Engineer: The surface this nanobody covers on a Thermoprotei lipoate--protein ligase is an aromatic patch, bordered by a lysine-bearing loop and several acidic side chains.

The target is: MLRKFVFKAKKGLIRVKVDANGTIHEIQITGDFFIYPEEALPLLEKKLIGTPYEKEEVKRAISSFVRENNVQMPFVTEEDFVRAIMGES

The starting binder is: EVQLVESGGGLVQPGGSLTLSCAASGFLVSSAPMAWYRQAPGKKRELVAFITREDETDYMDSVKGRFTISRDNAKNSVYLQMNSLRAEDTAVYYCAANLKRKRQYSWGQGTLVTVSS

Structure prediction before any mutation:
């Protein structure tokens, strides 16, 4: 099932297009944020494919990815991304 | 063709000021989030400041109150005003654009800022 969300972080927007049926089949994350290394975002999208579409599973996937890849997100949080992906306002 | 060209770097004494400019071509600066990064020798590139499409701004803690990012749509340019410069601000400064659906940011070549007594 295709879902589209827009989440307002403290500064800027996170936009998510996610297609999930029990698990994530496709996901696209864009918006008004910067992360480093810049390649981290497409790699996170790839990591999320196959993840159960459940808040704790998505949270775990993001947290391990950020830690394992030394991702820097000085103006957005892991929680912001989790909420954006799960469609929480 | 997307291009970002930084200018305005140079040698300045501590406490001094510089204005960096980032001239964009191939896209409108109003249509994308824009940022300044910097990289000091031997360090990772770090995000310094960003400006959203709606002109919301934020800064890394060490530059808040000293640096200001701004956008001039008529000149298709982004600026970084740097005041009260410190030796720790010495770095190559890069302009970046987060263009829709690109897998990588668009980067300029960088401009060197040296803060030295």

Analyst: All structures and binding effects here are computed, not measured. Numbering runs sequentially along each chain, without an antibody scheme.

Engineer: Take R101K+Y105L. Binder Arg101 has no steady contact, while Tyr105 touches target Phe34 and hydrogen-bonds with Ile35 and Glu38. Is this mutant a poorer binder than the start?

Analyst: Yes, it is predicted to be poorer. Lys101 stays unengaged, and leucine keeps only the Phe34 contact. The lost hydrogen bonds may matter, though neither mutation is isolated.

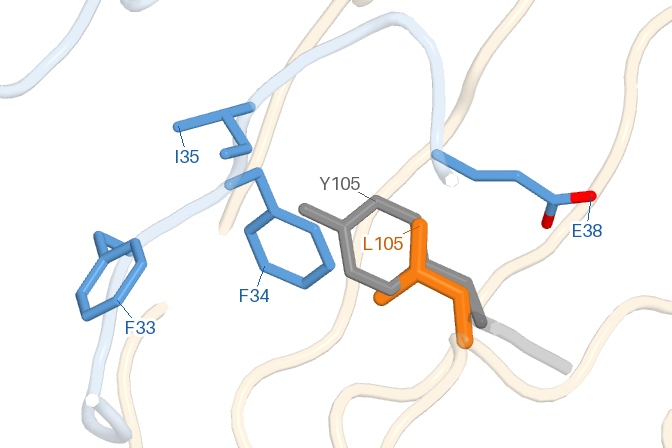
Y105L is shown with the old side chain gray, the new one orange, and target Phe34, Ile35 and Glu38 blue. The close-ups each come from a single predicted structure, whose polar contacts are dashed; the discussion ignores those that don't recur across predictions.

Engineer: Binder Pro33 rests against target Asp32 and Phe34, and Met34 grazes Phe34. Claim: P33V+M34E binds better than the start. Agree or disagree?

Analyst: Disagree; predicted binding is worse. Both positions keep their contacts, but the binder's Leu47, Thr52 and Glu56 each lose one, suggesting a shifted fit.

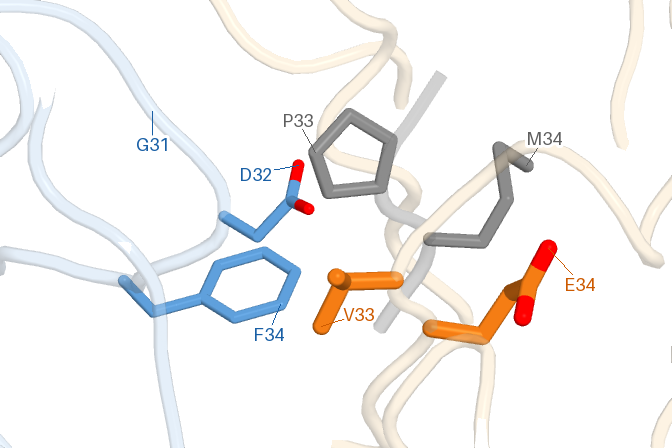
P33V+M34E appears beside target Asp32 and Phe34.

Engineer: Binder Asn98 hydrogen-bonds to the target backbone at Gly31 and Phe33 and touches Phe34. Judge N98I: does binding drop?

Analyst: Yes, in the prediction it drops. Isoleucine still meets Phe34, but its side chain cannot hydrogen-bond, which probably leaves those backbone groups unsatisfied.

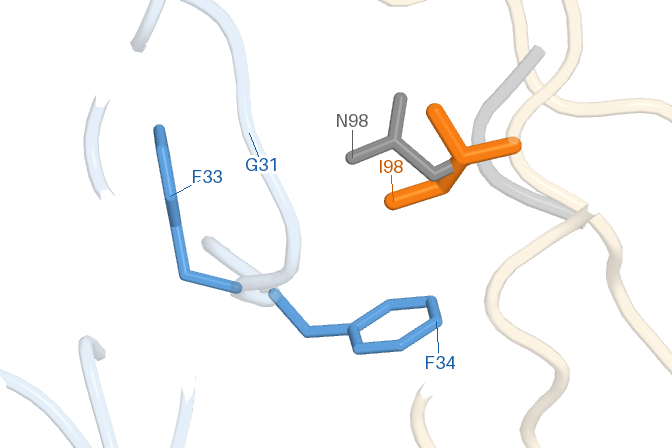
N98I faces target Gly31, Phe33 and Phe34.

Engineer: Binder Ala96 hardly reaches target Phe34. Is A96V a poorer binder?

Analyst: No, it is predicted to be better, and becomes the current lead. Valine packs against the ring, its two extra methyl groups probably filling a gap.

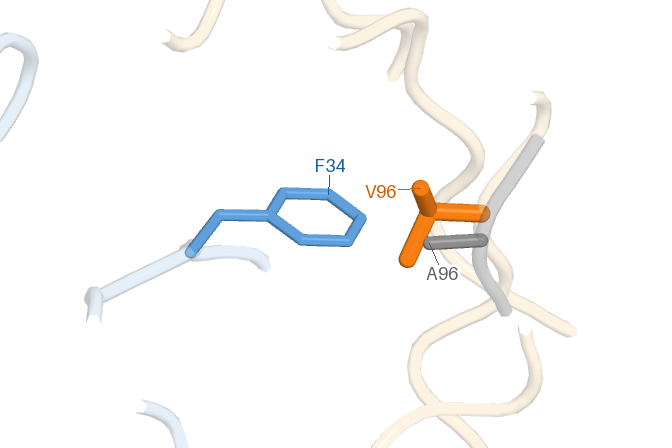
A96V sits beside target Phe34.

Engineer: Binder Pro33 meets target Asp32 and Phe34, Asp58 meets Lys11 and Phe75, and Gln104 meets Glu38. Claim: P33A+D58G+Q104R beats the current lead. Agree?

Analyst: Agree, modelled binding improves, and all three carry forward. Ala33 keeps both contacts, while Gly58 and Arg104 only brush their partners. Binder Arg53 settles against target Asp32 and away from Arg15, perhaps easing repulsion, but no single mutation can take credit.

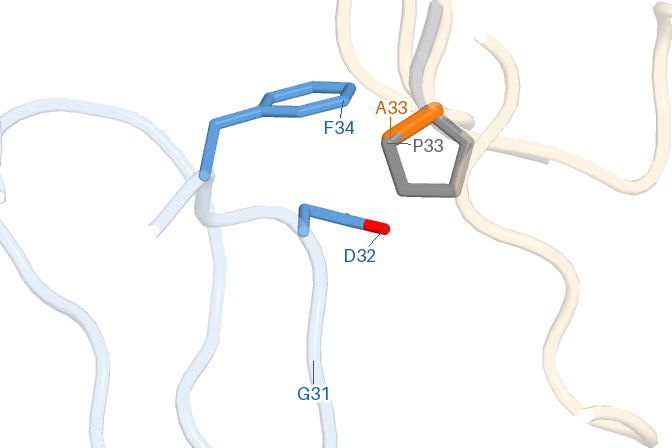
P33A appears with target Asp32 and Phe34.

Engineer: Binder Thr52, in CDR2, lies against target Gly12 and Asp32. Judge T52W: does binding drop?

Analyst: Yes, predicted binding drops sharply. Tryptophan adds contact with target Lys11, but binder Glu56 loses its hydrogen bond to the Gly12 backbone. The ring probably crowds this loop.

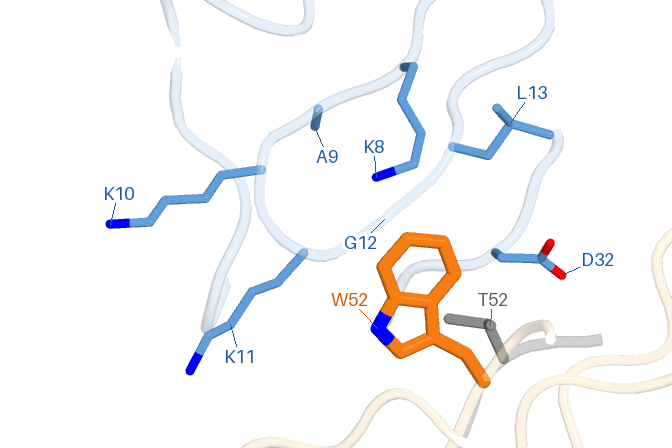
T52W is drawn with target Lys11, Gly12 and Asp32.

Engineer: Binder Thr57 bonds through its backbone to target Lys11, and Tyr105 lies across target Phe34, Ile35 and Glu38. Is T57A+Y105F poorer than the current lead?

Analyst: Yes, poorer as modelled. Ala57 keeps its bond, while Phe105 preserves the packing but loses both hydrogen bonds. That points to the missing hydroxyl, without isolating it.

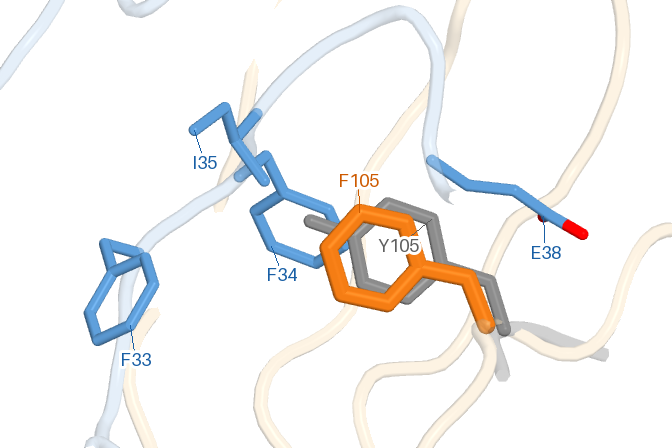
Y105F faces target Phe34, Ile35 and Glu38.

Engineer: Binder Gly58 skims target Lys11 and Phe75, and Arg103 forms a salt bridge with target Glu45. Claim: G58F+R103N binds better. Agree or disagree?

Analyst: Disagree; it is predicted to bind far worse. Asn103 replaces the bridge with a hydrogen bond. Phe58 presses on Lys11, and the binder's Phe50, Glu56 and Thr57 lose contacts with that loop. Crowding and lost charge may both contribute.

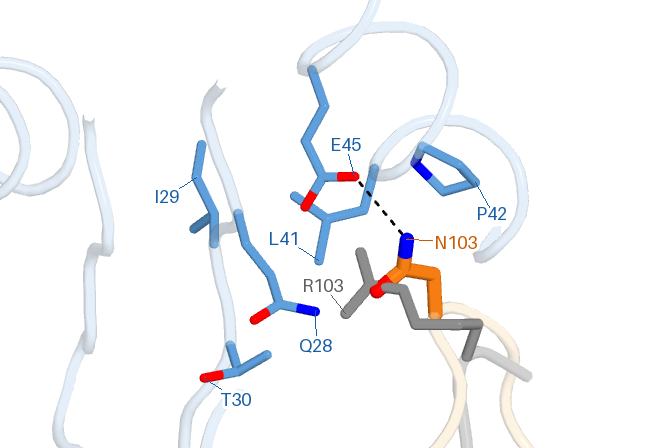
R103N appears near target Leu41, Pro42 and Glu45.

Engineer: Binder Thr52 touches target Gly12 and Asp32, Glu56 bonds with Lys8 and Gly12, and Val96 now only grazes Phe34. Judge T52S+E56S+V96A: does binding drop?

Analyst: Yes, computed binding falls steeply. Ser52 keeps only Asp32, Ser56 loses both the salt bridge and the hydrogen bond, and Ala96 remains marginal. A loosened hold on the target's lysine loop is a plausible cause.

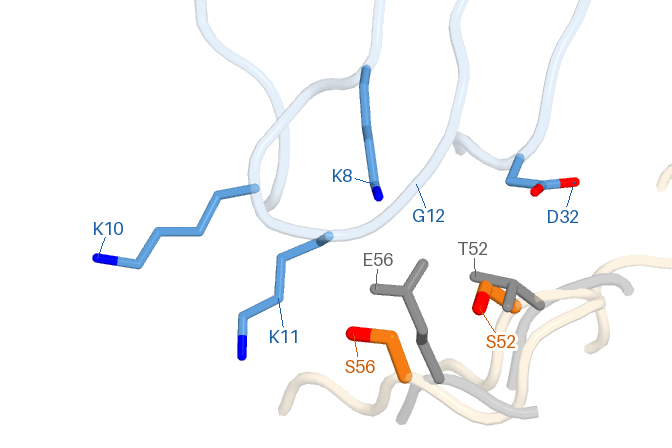
T52S+E56S is shown with target Lys8, Gly12 and Asp32.

Engineer: Binder Met34 brushes target Phe34, Phe50 touches Lys11, Phe34 and Phe75, and Tyr105 bonds with Ile35 and Glu38. Is M34A+F50I+Y105I a poorer binder?

Analyst: Yes, the prediction is poorer. Ala34 changes little, Ile50 loses Lys11, and Ile105 loses Ile35 and both hydrogen bonds. Isoleucine seems to lack the rings' reach, though their effects aren't separated.

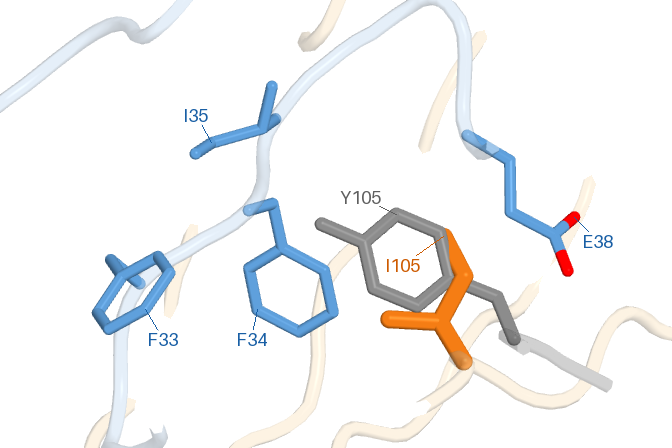
Y105I lies beside target Phe34, Ile35 and Glu38.

Engineer: Claim: T52S alone, where the binder meets target Gly12 and Asp32, improves on the current lead. Agree?

Analyst: Disagree; expected binding is worse. Serine loses Gly12, and binder Glu56 loses its salt bridge to target Lys8. Threonine's methyl group probably helps seat CDR2.

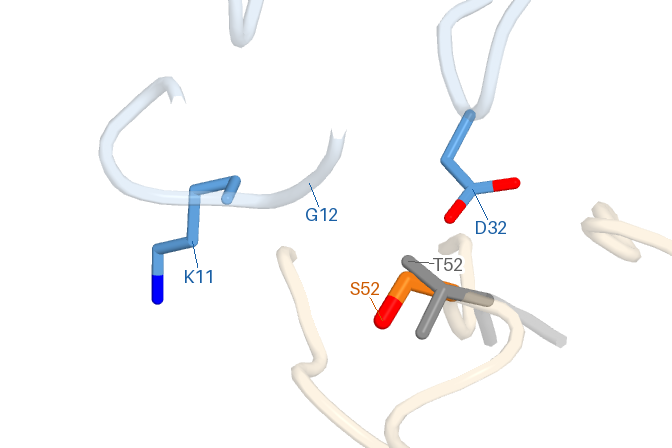
T52S faces target Lys11, Gly12 and Asp32.

Engineer: Binder Glu56 holds target Lys8 and Gly12, Gly58 skims Lys11 and Phe75, and Tyr105 bonds with Ile35 and Glu38. Judge E56S+G58Q+Y105W: does binding drop?

Analyst: Yes, a large drop is predicted. Gln58 and Trp105 both pack against the target, but Ser56 disengages, and hydrogen bonds from binder positions 57 and 105 disappear. Packing apparently cannot replace those polar links.

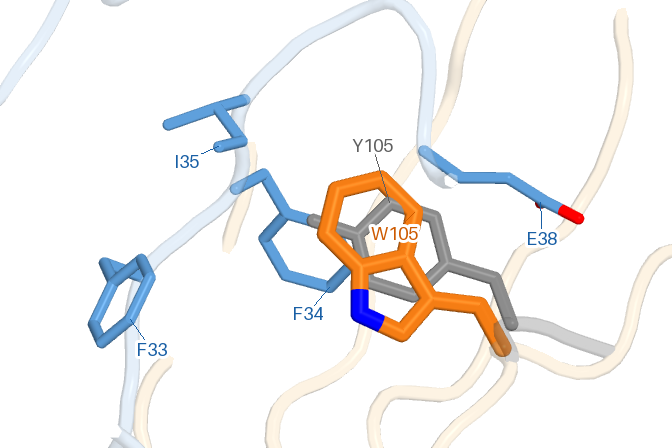
Y105W is drawn with target Phe34, Ile35 and Glu38.

Engineer: Binder Val96 grazes target Phe34, and Asn98 bonds to target Gly31 and Phe33. Is the V96N+N98S mutant poorer?

Analyst: Yes, far poorer in the prediction. Asn96 hydrogen-bonds to target Glu38, but Ser98 misses Phe33, and binder Tyr105 loses both hydrogen bonds and its Phe34 contact. The pair seems to disrupt CDR3's network.

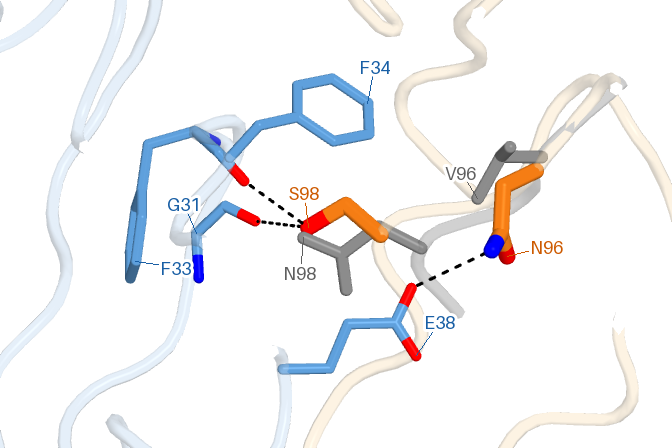
V96N+N98S appears with target Gly31, Phe33, Phe34 and Glu38.

Engineer: Binder Thr52 meets target Gly12 and Asp32, and Arg53 pairs with that aspartate's charge. Claim: T52R+R53Y binds better. Agree or disagree?

Analyst: Disagree; modelled binding is much worse. Tyr53 merely touches Asp32. Arg52 takes over the salt bridge but approaches target Lys8, and binder Glu56 loses its Gly12 bond. Repulsion and crowding are likely contributors.

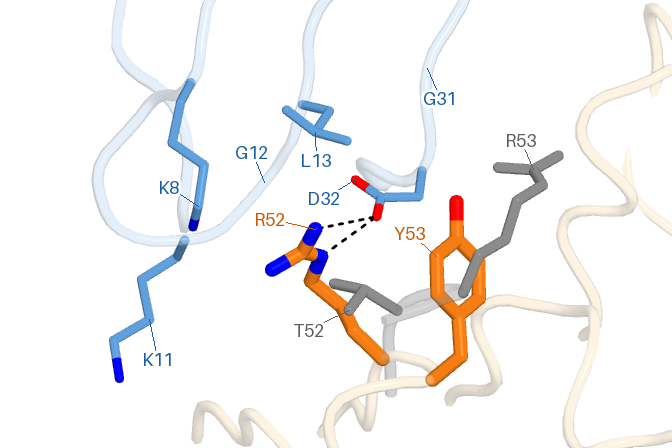
T52R+R53Y sits near target Lys8, Gly12 and Asp32.

Engineer: Binder Arg53 and Arg103 form salt bridges with target Asp32 and Glu45, respectively. Judge R53Y+R103Q: does binding drop?

Analyst: Yes, it is expected to drop. Tyr53 touches Asp32 and Gln103 touches target Leu41 and Pro42, but these neutral contacts probably cannot repay two lost bridges.

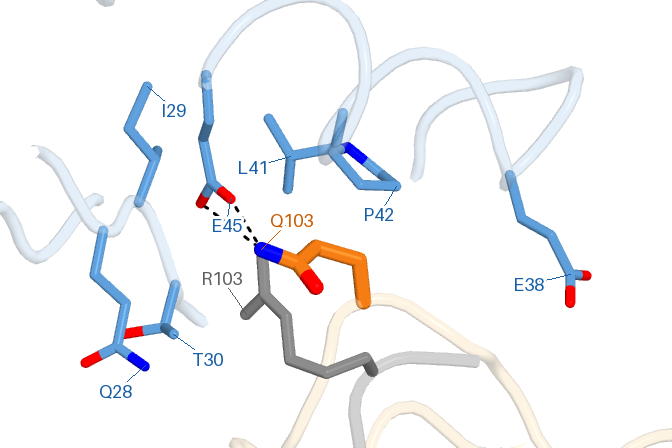
R103Q is shown beside target Leu41, Pro42 and Glu45.

Engineer: Binder Gly58 hardly reaches target Lys11 and Phe75, and Lys100 has no stable partner. Is G58D+K100E poorer than the current lead?

Analyst: No, it is predicted to bind better, and both mutations are kept. Asp58 regains its packing, while Glu100 forms a salt bridge with target Arg15 and a hydrogen bond to the Gly31 backbone. Reversing the charge plausibly suits Arg15, though either mutation may contribute.

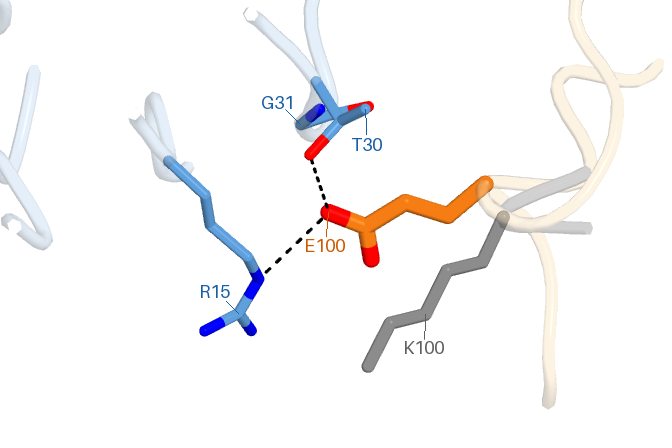
K100E faces target Arg15, Thr30 and Gly31.

Engineer: Binder Thr57 bonds to target Lys11, Asp58 touches Lys11 and Phe75, and Val96 again rests on Phe34. Claim: T57W+D58E+V96M beats the current lead. Agree?

Analyst: Disagree; computed binding is worse. Trp57 keeps the backbone bond, and Glu58 gains a salt bridge to Lys11. Met96 touches Phe34, but the binder's Asn98 and Tyr105 lose that ring, perhaps displaced by the longer side chain. The three effects aren't separable.

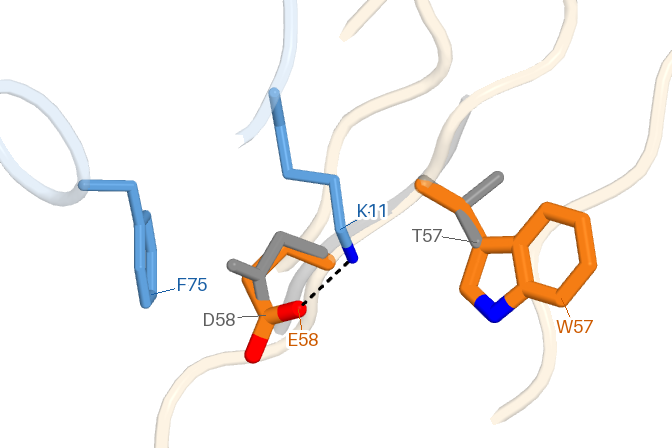
T57W+D58E appears beside target Lys11 and Phe75.

Engineer: Which design is best overall?

Analyst: The one carrying P33A+A96V+K100E+Q104R, with position 58 back at its original aspartate. It is predicted to bind far better than the start, with a confidently modelled interface.

Its sequence is: EVQLVESGGGLVQPGGSLTLSCAASGFLVSSAAMAWYRQAPGKKRELVAFITREDETDYMDSVKGRFTISRDNAKNSVYLQMNSLRAEDTAVYYCVANLERKRRYSWGQGTLVTVSS

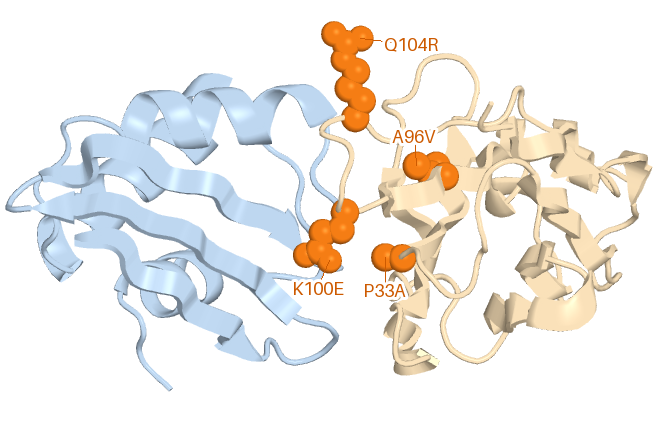
The whole complex shows the target in pale blue and the binder in pale orange, with side chains that differ from the start as orange spheres.

Engineer: What does this target want from a binder?

Analyst: The predictions favor a snug hydrophobic surround for target Phe34, built from binder Ala33, Ala35, Phe50, Val96 and Tyr105. Framework residues Tyr37, Arg45, Leu47 and Trp107 cover the target's neighboring Tyr36, Pro74 and Phe75. Exposed target backbone calls for precise hydrogen bonds, supplied by binder Asn98, Tyr105 and Glu56, with a compact threonine at 52 beside the lysine loop.

Around the rim, the predictions favor opposite charges: binder Arg53 with target Asp32, Glu56 with Lys8, Glu100 with Arg15, and Arg103 with Glu45, although that evidence comes from combined mutations. They disfavor enlarging or trimming Thr52, and mutants that put longer side chains at 58, replace Asn98 or Tyr105, or trade salt bridges and hydrogen bonds for extra packing.